The target is a Fic/DOC family protein from Legionella.

Target sequence: MLEIFDENHCFSAEDLCNIHELWLGDVYPFAGKYRTVNMEKAGFPFAPAINIAKLMVAFEKEYLSNYTPCHYTDLDELAYALGVVHVEFIIIHPFREGNGRTARLLADLMVMQAKKPPLNYTAIDQTQNPEGFSHYILAIHAGFTGDYSLISSIFKLLIEQSI

Starting design, a 78-residue minibinder: QDSNSEYSDFIGYFTPAEVAHFKKVLAEQMEVTKNAGPEERKKAIKFMKVLLGFFANNSPAPDTPEVVDGYLEELKKL

Here is the predicted structure of the unmutated complex.
């Protein structure tokens, strides 16, 4: 049964598992479940698997509870909220696969809460805009040091292109 | 359709199996939307549009625009 998320919903770590199960449920046995193996991709030493549950609880408390429901009307504030939540989720990387897509679906739900249309990711699509994709990867790397300026700029562009 | 690329966890497309599954998700959500009461239907329409945007961004299937546009037309009738 699909859960309907509305404009006043405060997202939880469990909601992210349900979102992941939403689009992967019949495809993979790991859908909706945190990974049990350690992972590294593109130079990212993602969180140790044994820490994921604790880190997702902390992510909920520090980021999801502060930035959702996402009711920002100022585009800079909205872009910052999207960027912080996006990067902090990606850094934890809680699932075996589909972390980026889960993060983007969460961002679209937050944008709906802010009364904006769903984002168009063409500007950072690896195939259509490889340079924009490279900037996105650099923005994720900057987030490891707490620098959210690059990812915020990317989300501001995506919001502006969707309105 | 190679979802195992080095960057698949950041910005990967749906595989054919994921496309087929998400089409079922869209159909199920459309039925939820049609059967909802007036206030819940307003929320369900917004959620359905998010799912359609997500499908449009992530499905490489050639029929993706037709599928998305078909559901958008159905939502206008509600």
């Amino acid at each position: 049964m699909l859960e309907i998320f509305d404009e006043n919903h405060c997202f939880s770590a469990e909601d992210l598992c349900n979102i992941h199960e939403l689009w992967l449920g019949d495809v993979y046995p790991f859908a909706g479940k945190y990974r049990t193996v350690n992972m590294e991709k593109a130079g990212f030493p993602f969180a140790p698997a044994i820490n994921i549950a604790k880190l997702m609880v902390a992510f909920e408390k520090e980021y999801l509870s502060n930035y959702t429901p996402c009711h920002y009307t100022d585009l800079d504030e909205l872009a910052y909220a999207l960027g912080v939540v996006h990067v902090e989720f990606i850094i934890i990387h809680p699932f075996r696969e589909g972390n980026g897509r889960t993060a983007r679906l969460l961002a679209d739900l937050m944008v709906m809460q802010a009364k904006k249309p769903p984002l168009n990711y063409t500007a950072i699509d690896q195939t259509q805009n490889p340079e924009g994709f490279s900037h996105y990867i650099l923005a994720i790397h900057a987030g490891f040091t707490g620098d959210y300026s690059l990812i915020s700029s990317i989300f501001k562009l995506l919001i502006e292109q969707s309105i | 359709q190679d979802s195992n690329s080095e960057y698949s966890d950041f910005i990967g497309y749906f595989t054919p199996a994921e496309v087929a599954h998400f089409k079922k998700v869209l159909a199920e959500q459309m039925e939820v939307t049609k059967n909802a009461g007036p206030e819940e239907r307003k929320k369900a329409i917004k959620f359905m549009k998010v799912l359609l945007g997500f499908f449009a961004n992530n499905s490489p299937a050639p029929d993706t625009p037709e599928v998305v546009d078909g559901y958008l037309e159905e939502l206008k009738k509600l």

The site on the target has a hydrophobic stretch (I4, F5, W23, L105, L109, M112), a polar centre (H93, E97, R101, R104) and a second hydrophobic patch (I90, F133, Y136, I137). The binder lays two helices over the first stretch and runs an N-terminal loop across the rest. All structures and binding effects here are computed, not measured.

Q: Trial 1 makes E40M/N58S in binder helix 2. E40 has no lasting contact, while N58 rests against target R101 and hydrogen-bonds to target R104. How does predicted binding respond?

A: It is stronger, and this variant becomes the working design. M40 reaches target I4, S58 keeps the bond to target R104, and the backbone of binder G12 gains one to the same arginine. The added hydrophobic contact or a better-seated loop could be responsible.

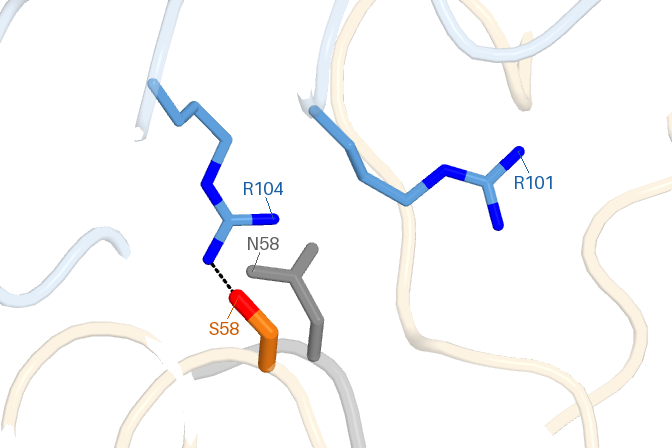
N58S beside target R101 and R104, with the old side chain gray, the new one orange and target residues blue. Only one of the repeated predictions is pictured each time, with dashes for its possible hydrogen bonds; the text goes by what most predictions agree on, which may be fewer bonds.

Q: Trial 2 makes Y7F/A17G/F47I/N57R. Y7 touches target A42, F133 and I137, A17 grazes target V27, F47 covers target I4, F5 and L109, and N57 hydrogen-bonds to the backbone of target L119. How does it rank?

A: Worse. F7 keeps the tyrosine's partners and R57 adds a salt bridge to target D108, but I47 retains only target F5, and binder M40 loses target I4. Thinner hydrophobic packing may outweigh the new charge pair.

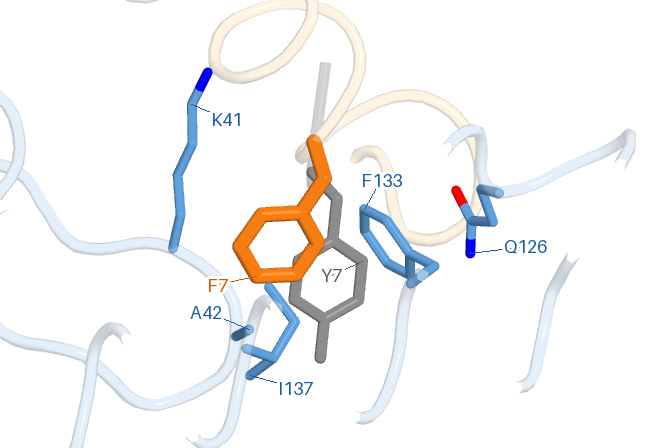
Y7F with target K41, A42, F133 and I137.

Q: Binder Q29 lies against target L2, and binder K43 forms a salt bridge with target D6. What does Q29N/K43Q do in trial 3?

A: Predicted binding is far weaker, with no reliable pose to inspect. Shortening one side chain and neutralizing the other may loosen this end of the interface, but neither mutation can be singled out.

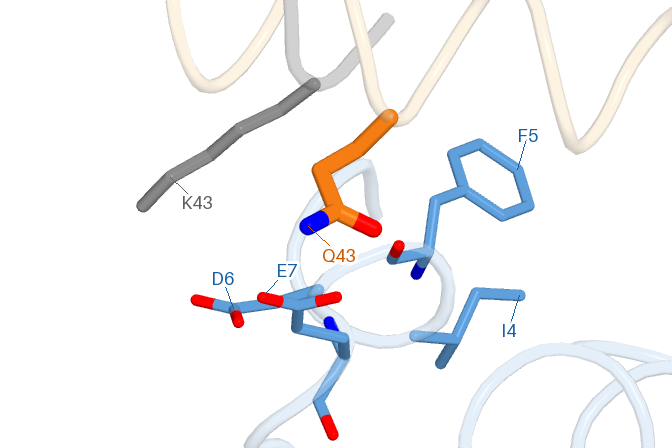
K43Q with target I4, F5, D6 and E7.

Q: Trial 4 makes F14L/F22D. Both phenylalanines touch target W23, and F14 also meets target R101. What is the predicted effect?

A: Strongly negative, and the binder cannot be placed with confidence. Removing two rings around the tryptophan while introducing a charge probably disrupts an aromatic cluster.

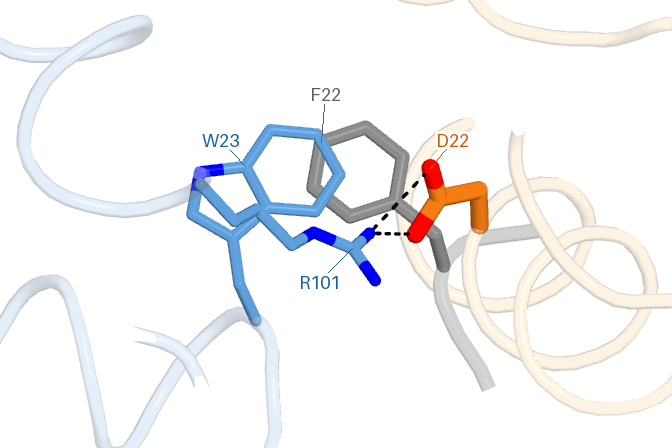
F22D with target W23 and R101.

Q: In the binder, loop residue S3 has no regular partner, and G53 in helix 2 just brushes target P118. How does trial 5, S3E/G53W, fare?

A: It ranks worse. W53 settles against target P118 and E3 skims target K41 and E97, but binder D9 loses its contacts with target G98 and N99. The disturbed loop may cost more than the tryptophan adds.

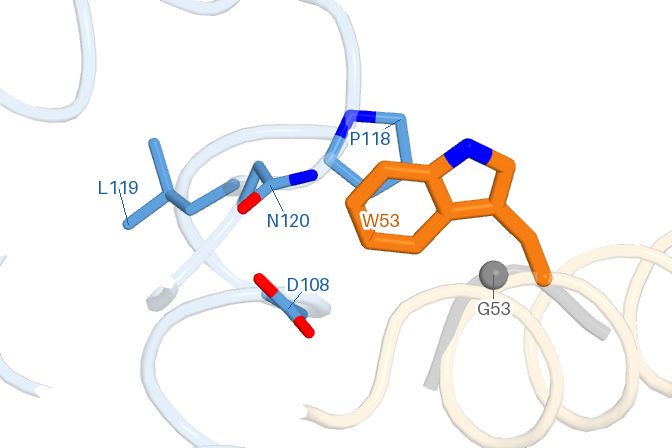
G53W with target D108, P118, L119 and N120.

Q: Trial 6 makes F14D/V50N. F14 sits against target W23 and R101, and V50 against target D108, L109 and M112. What happens to the modelled interface?

A: It deteriorates sharply, leaving no trustworthy pose. Both mutations put polar groups at largely nonpolar contacts, where shedding water is likely to be costly.

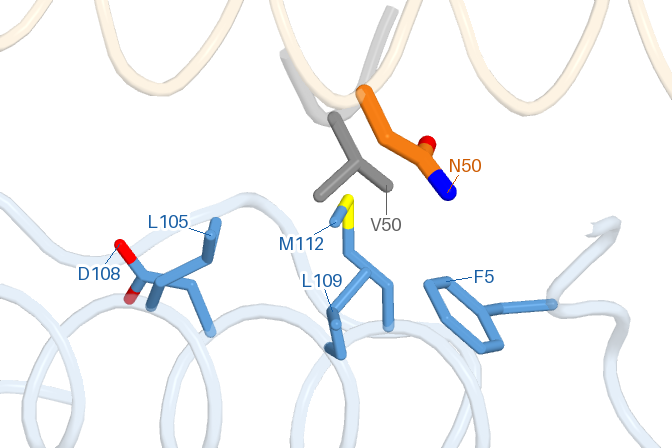
V50N with target F5, L105, D108, L109 and M112.

Q: In the working design, I11 touches target I124, F133 and Y136, and K43 pairs with target D6. What follows from I11M/K43D in trial 7?

A: Predicted binding is reduced. M11 leaves the two aromatic rings for target Y121 and D125, keeping target I124, while D43 lies near target D6 and E7. Charge repulsion and lost aromatic contact are both plausible causes.

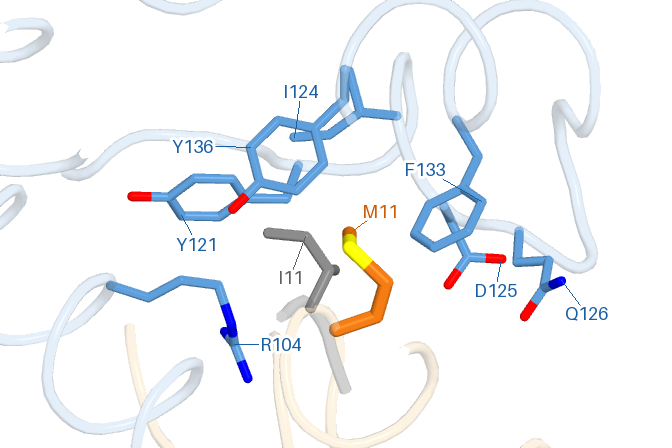
I11M with target Y121, I124, D125, F133 and Y136.

Q: Trial 8 makes I11L/Q29M/M40E/N57Q. I11 has the same partners as before, Q29 touches target L2, M40 touches target I4, and N57 bonds to the backbone of target L119. Where does it rank?

A: Below the working design. Q57 adds a backbone partner in target Y121, but L11 loses target F133 and Y136, M29 has no stable contact, and E40 gives up target I4. The lost hydrophobic contacts probably dominate.

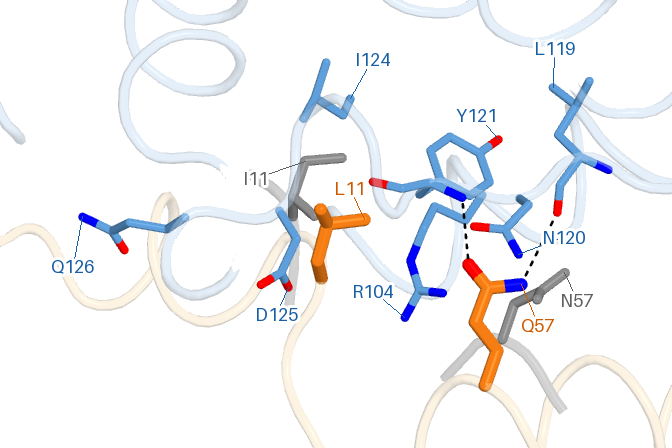
I11L and N57Q with target R104, L119, Y121 and I124.

Q: Trial 9 makes F10L/A20E/Q29M/G53S. F10 nestles against target I90, Y136 and I137, A20 has no consistent partner, Q29 meets target L2, and G53 grazes target P118. What is the predicted effect?

A: Positive, so all four mutations join the working design. L10 keeps target I90 and Y136 and bonds through its backbone to target R104, while S53 rests on target P118. Neither E20 nor M29 holds a steady contact, so positions 10 and 53 are the likelier contributors, though neither is isolated.

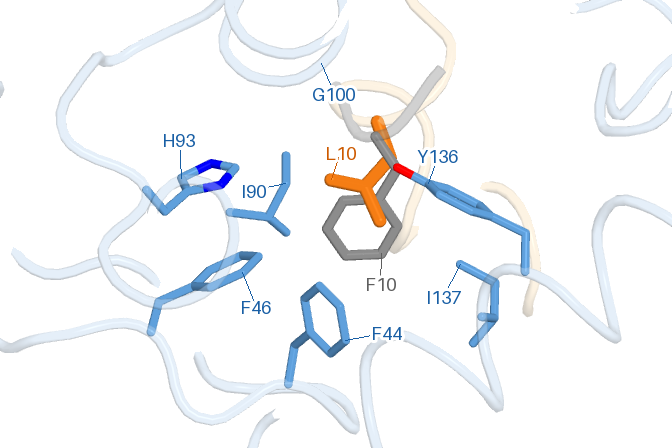
F10L with target F44, F46, I90, Y136 and I137.

Q: Trial 10 makes D9W/G12Y/V50I/F54I. D9 hydrogen-bonds to target G98, N99 and G100, and the G12 backbone to target R104. V50 touches target D108, L109 and M112, and F54 touches target W23, R101 and L105. How does predicted binding change?

A: It becomes much weaker, and the pose is uncertain. Large rings may not fit where the loop hydrogen-bonds closely to the target, although the helix mutations could also contribute.

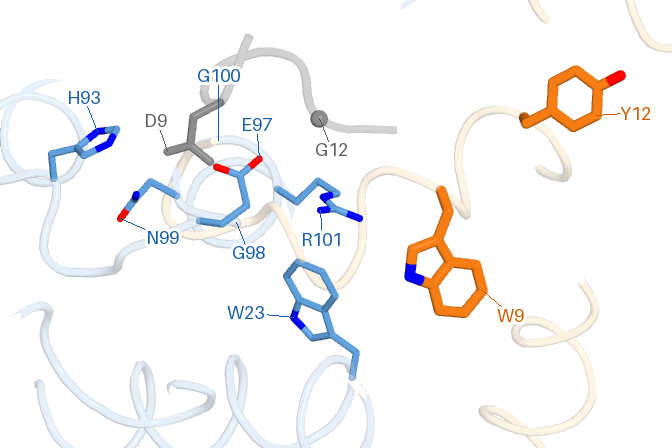
D9W and G12Y laid onto the earlier design's pose, with target H93, E97, G98, N99, G100 and R101.

Q: Trial 11 makes G12E/V50I, again changing the glycine bonded to target R104 and the valine against target D108, L109 and M112. How does this pair rank?

A: Far worse. E12 keeps the backbone bond and gains a salt bridge to target R101, but sits near the like-charged target E97. I50 loses target D108. Repulsion, lost glycine flexibility or crowding at position 50 could each explain the drop.

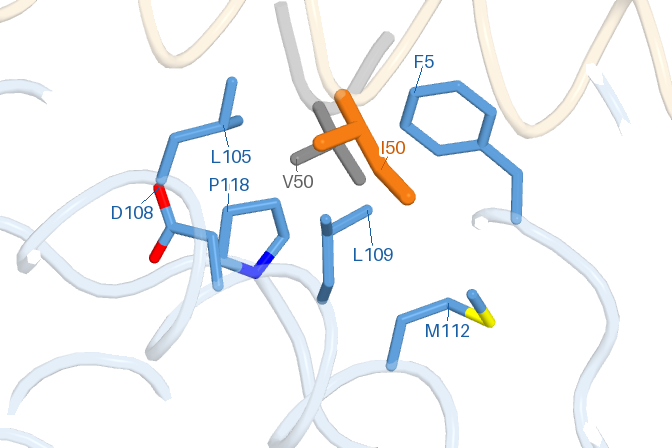
V50I with target F5, L105, D108, L109 and M112.

Q: Binder L10 touches target I90 and Y136 and bonds to target R104, which binder S58 now only brushes. What does L10F/S58I do in trial 12?

A: Predicted binding is essentially unchanged, and the working design stays. F10 reaches further, to target K41, A42, F46 and I137, and I58 leans on target R101 and R104. These gains may be offset by the loss of position 10's backbone bond and of binder F54's contact with target R101.

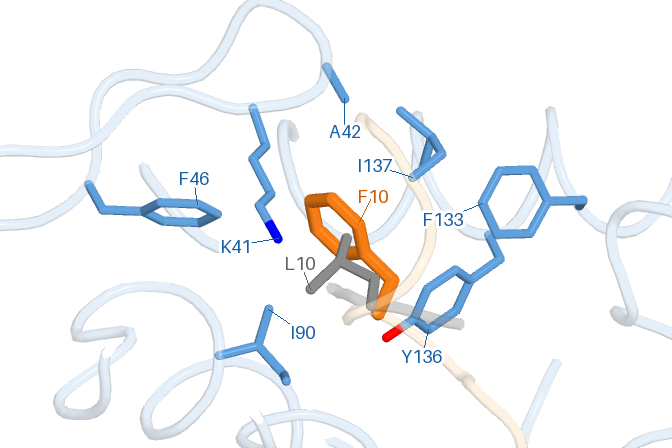
L10F with target K41, A42, F46, I90, Y136 and I137.

Q: Trial 13 makes H21D/F47L. H21, in helix 1, hydrogen-bonds to target L22 and D26 and lies along target W23, L24 and V27. F47 covers target I4, F5 and L109. What becomes of the modelled interface?

A: It deteriorates greatly, and no dependable pose emerges. Aspartate may be repelled by target D26, and leucine may cover less of the hydrophobic surface than the ring does.

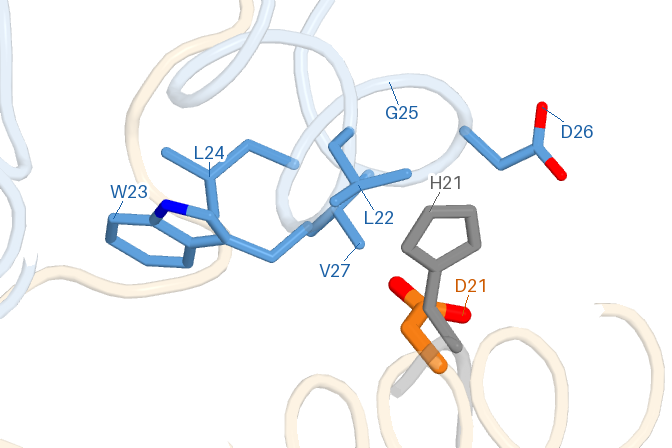
H21D laid onto the earlier design's pose, with target L22 through V27.

Q: Trial 14 makes L10P/K43T, replacing the leucine against target I90 and Y136 and the lysine paired with target D6. How does it rank?

A: About the same, so neither mutation is kept. P10 retains the backbone bond to target R104 and touches target I124, F133 and Y136. T43 still meets target D6 without a salt bridge, suggesting that this charge pair is dispensable.

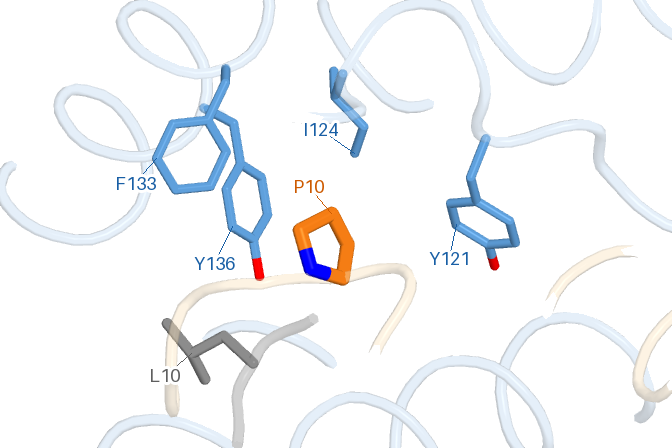
L10P, with the old binder laid onto the new pose, near target Y121, I124, F133 and Y136.

Q: Binder F14 touches target W23 and R101, and binder H21 hydrogen-bonds to target L22 and D26. What is the predicted effect of trial 15, F14V/H21F?

A: Strongly negative. V14 keeps the same partners with a smaller side chain, and F21 lies along target W23 through V27 without the histidine's hydrogen bonds. Staying in contact appears insufficient when ring area or polar bonding is lost.

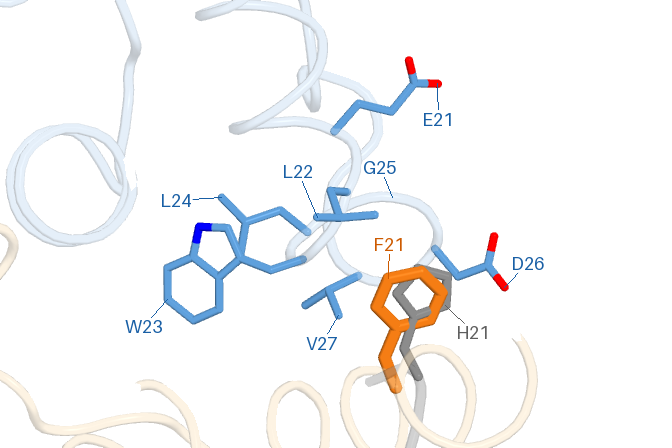
H21F with target E21 through V27.

Q: Trial 16 makes Y13S/S53I. Y13 touches and hydrogen-bonds to target D125, and S53 rests on target P118. How does predicted binding respond?

A: It is weaker. I53 still meets target P118, but S13 has no lasting partner, probably because serine is too short to reach the aspartate.

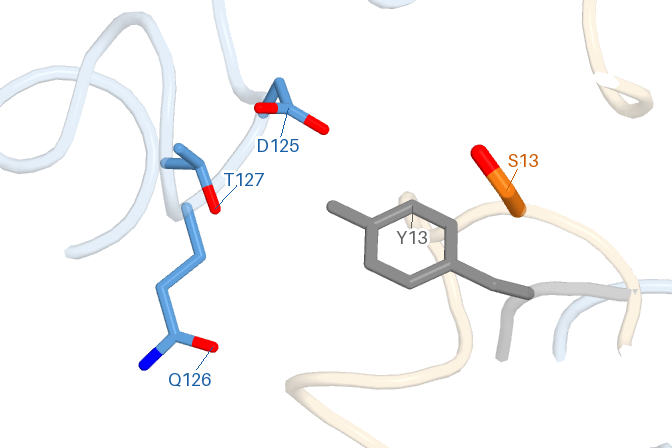
Y13S with target D125, Q126 and T127.

Q: Trial 17 makes K46P/P60K. K46, in helix 2, skims target E7 and M112, while loop residue P60 has no regular contact. What happens to the modelled interface?

A: It improves, and both mutations are kept. P46 sits against target M112, while K60 finds no steady partner. A compact nonpolar contact may help, but proline often strains a helix, and the contacts do not fully explain the gain.

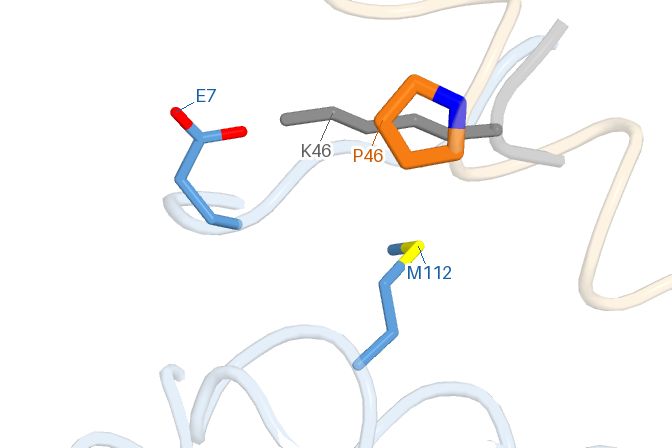
K46P with target E7 and M112.

The best design overall carries F10L/A20E/Q29M/E40M/K46P/G53S/N58S/P60K. It ranks far better than the start, and its interface is predicted with confidence.

Final sequence: QDSNSEYSDLIGYFTPAEVEHFKKVLAEMMEVTKNAGPEMRKKAIPFMKVLLSFFANSSKAPDTPEVVDGYLEELKKL

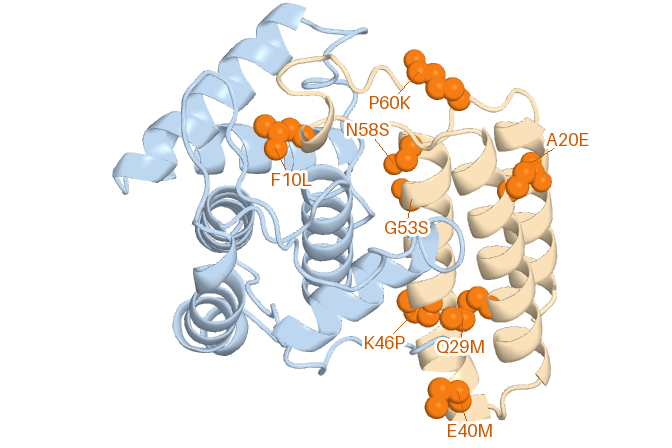
The final complex, with the target pale blue, the binder pale orange and side chains that differ from the start as orange spheres.

Because every trial combines mutations, the preferences at single positions remain inferences. In the binder's loop, the predictions favor D9 for hydrogen bonds around target N99, I11 against target F133, glycine at 12, and Y13 reaching target D125. Position 10 accommodates several nonpolar side chains. Around target W23, they favor aromatic binder residues F14, F22 and F54, together with the hydrogen-bonding H21.

Along helix 2, the predictions favor nonpolar coverage: M40 and F47 over target I4, and compact P46 and V50 against target M112, with small serines at 53 and 58. They argue against shrinking the interface rings, putting polar groups at 14, 22 or 50, enlarging 9, 12 or 50, and adding acidic side chains near target D6, D26 or E97. A new salt bridge is not expected to make up for disrupted packing.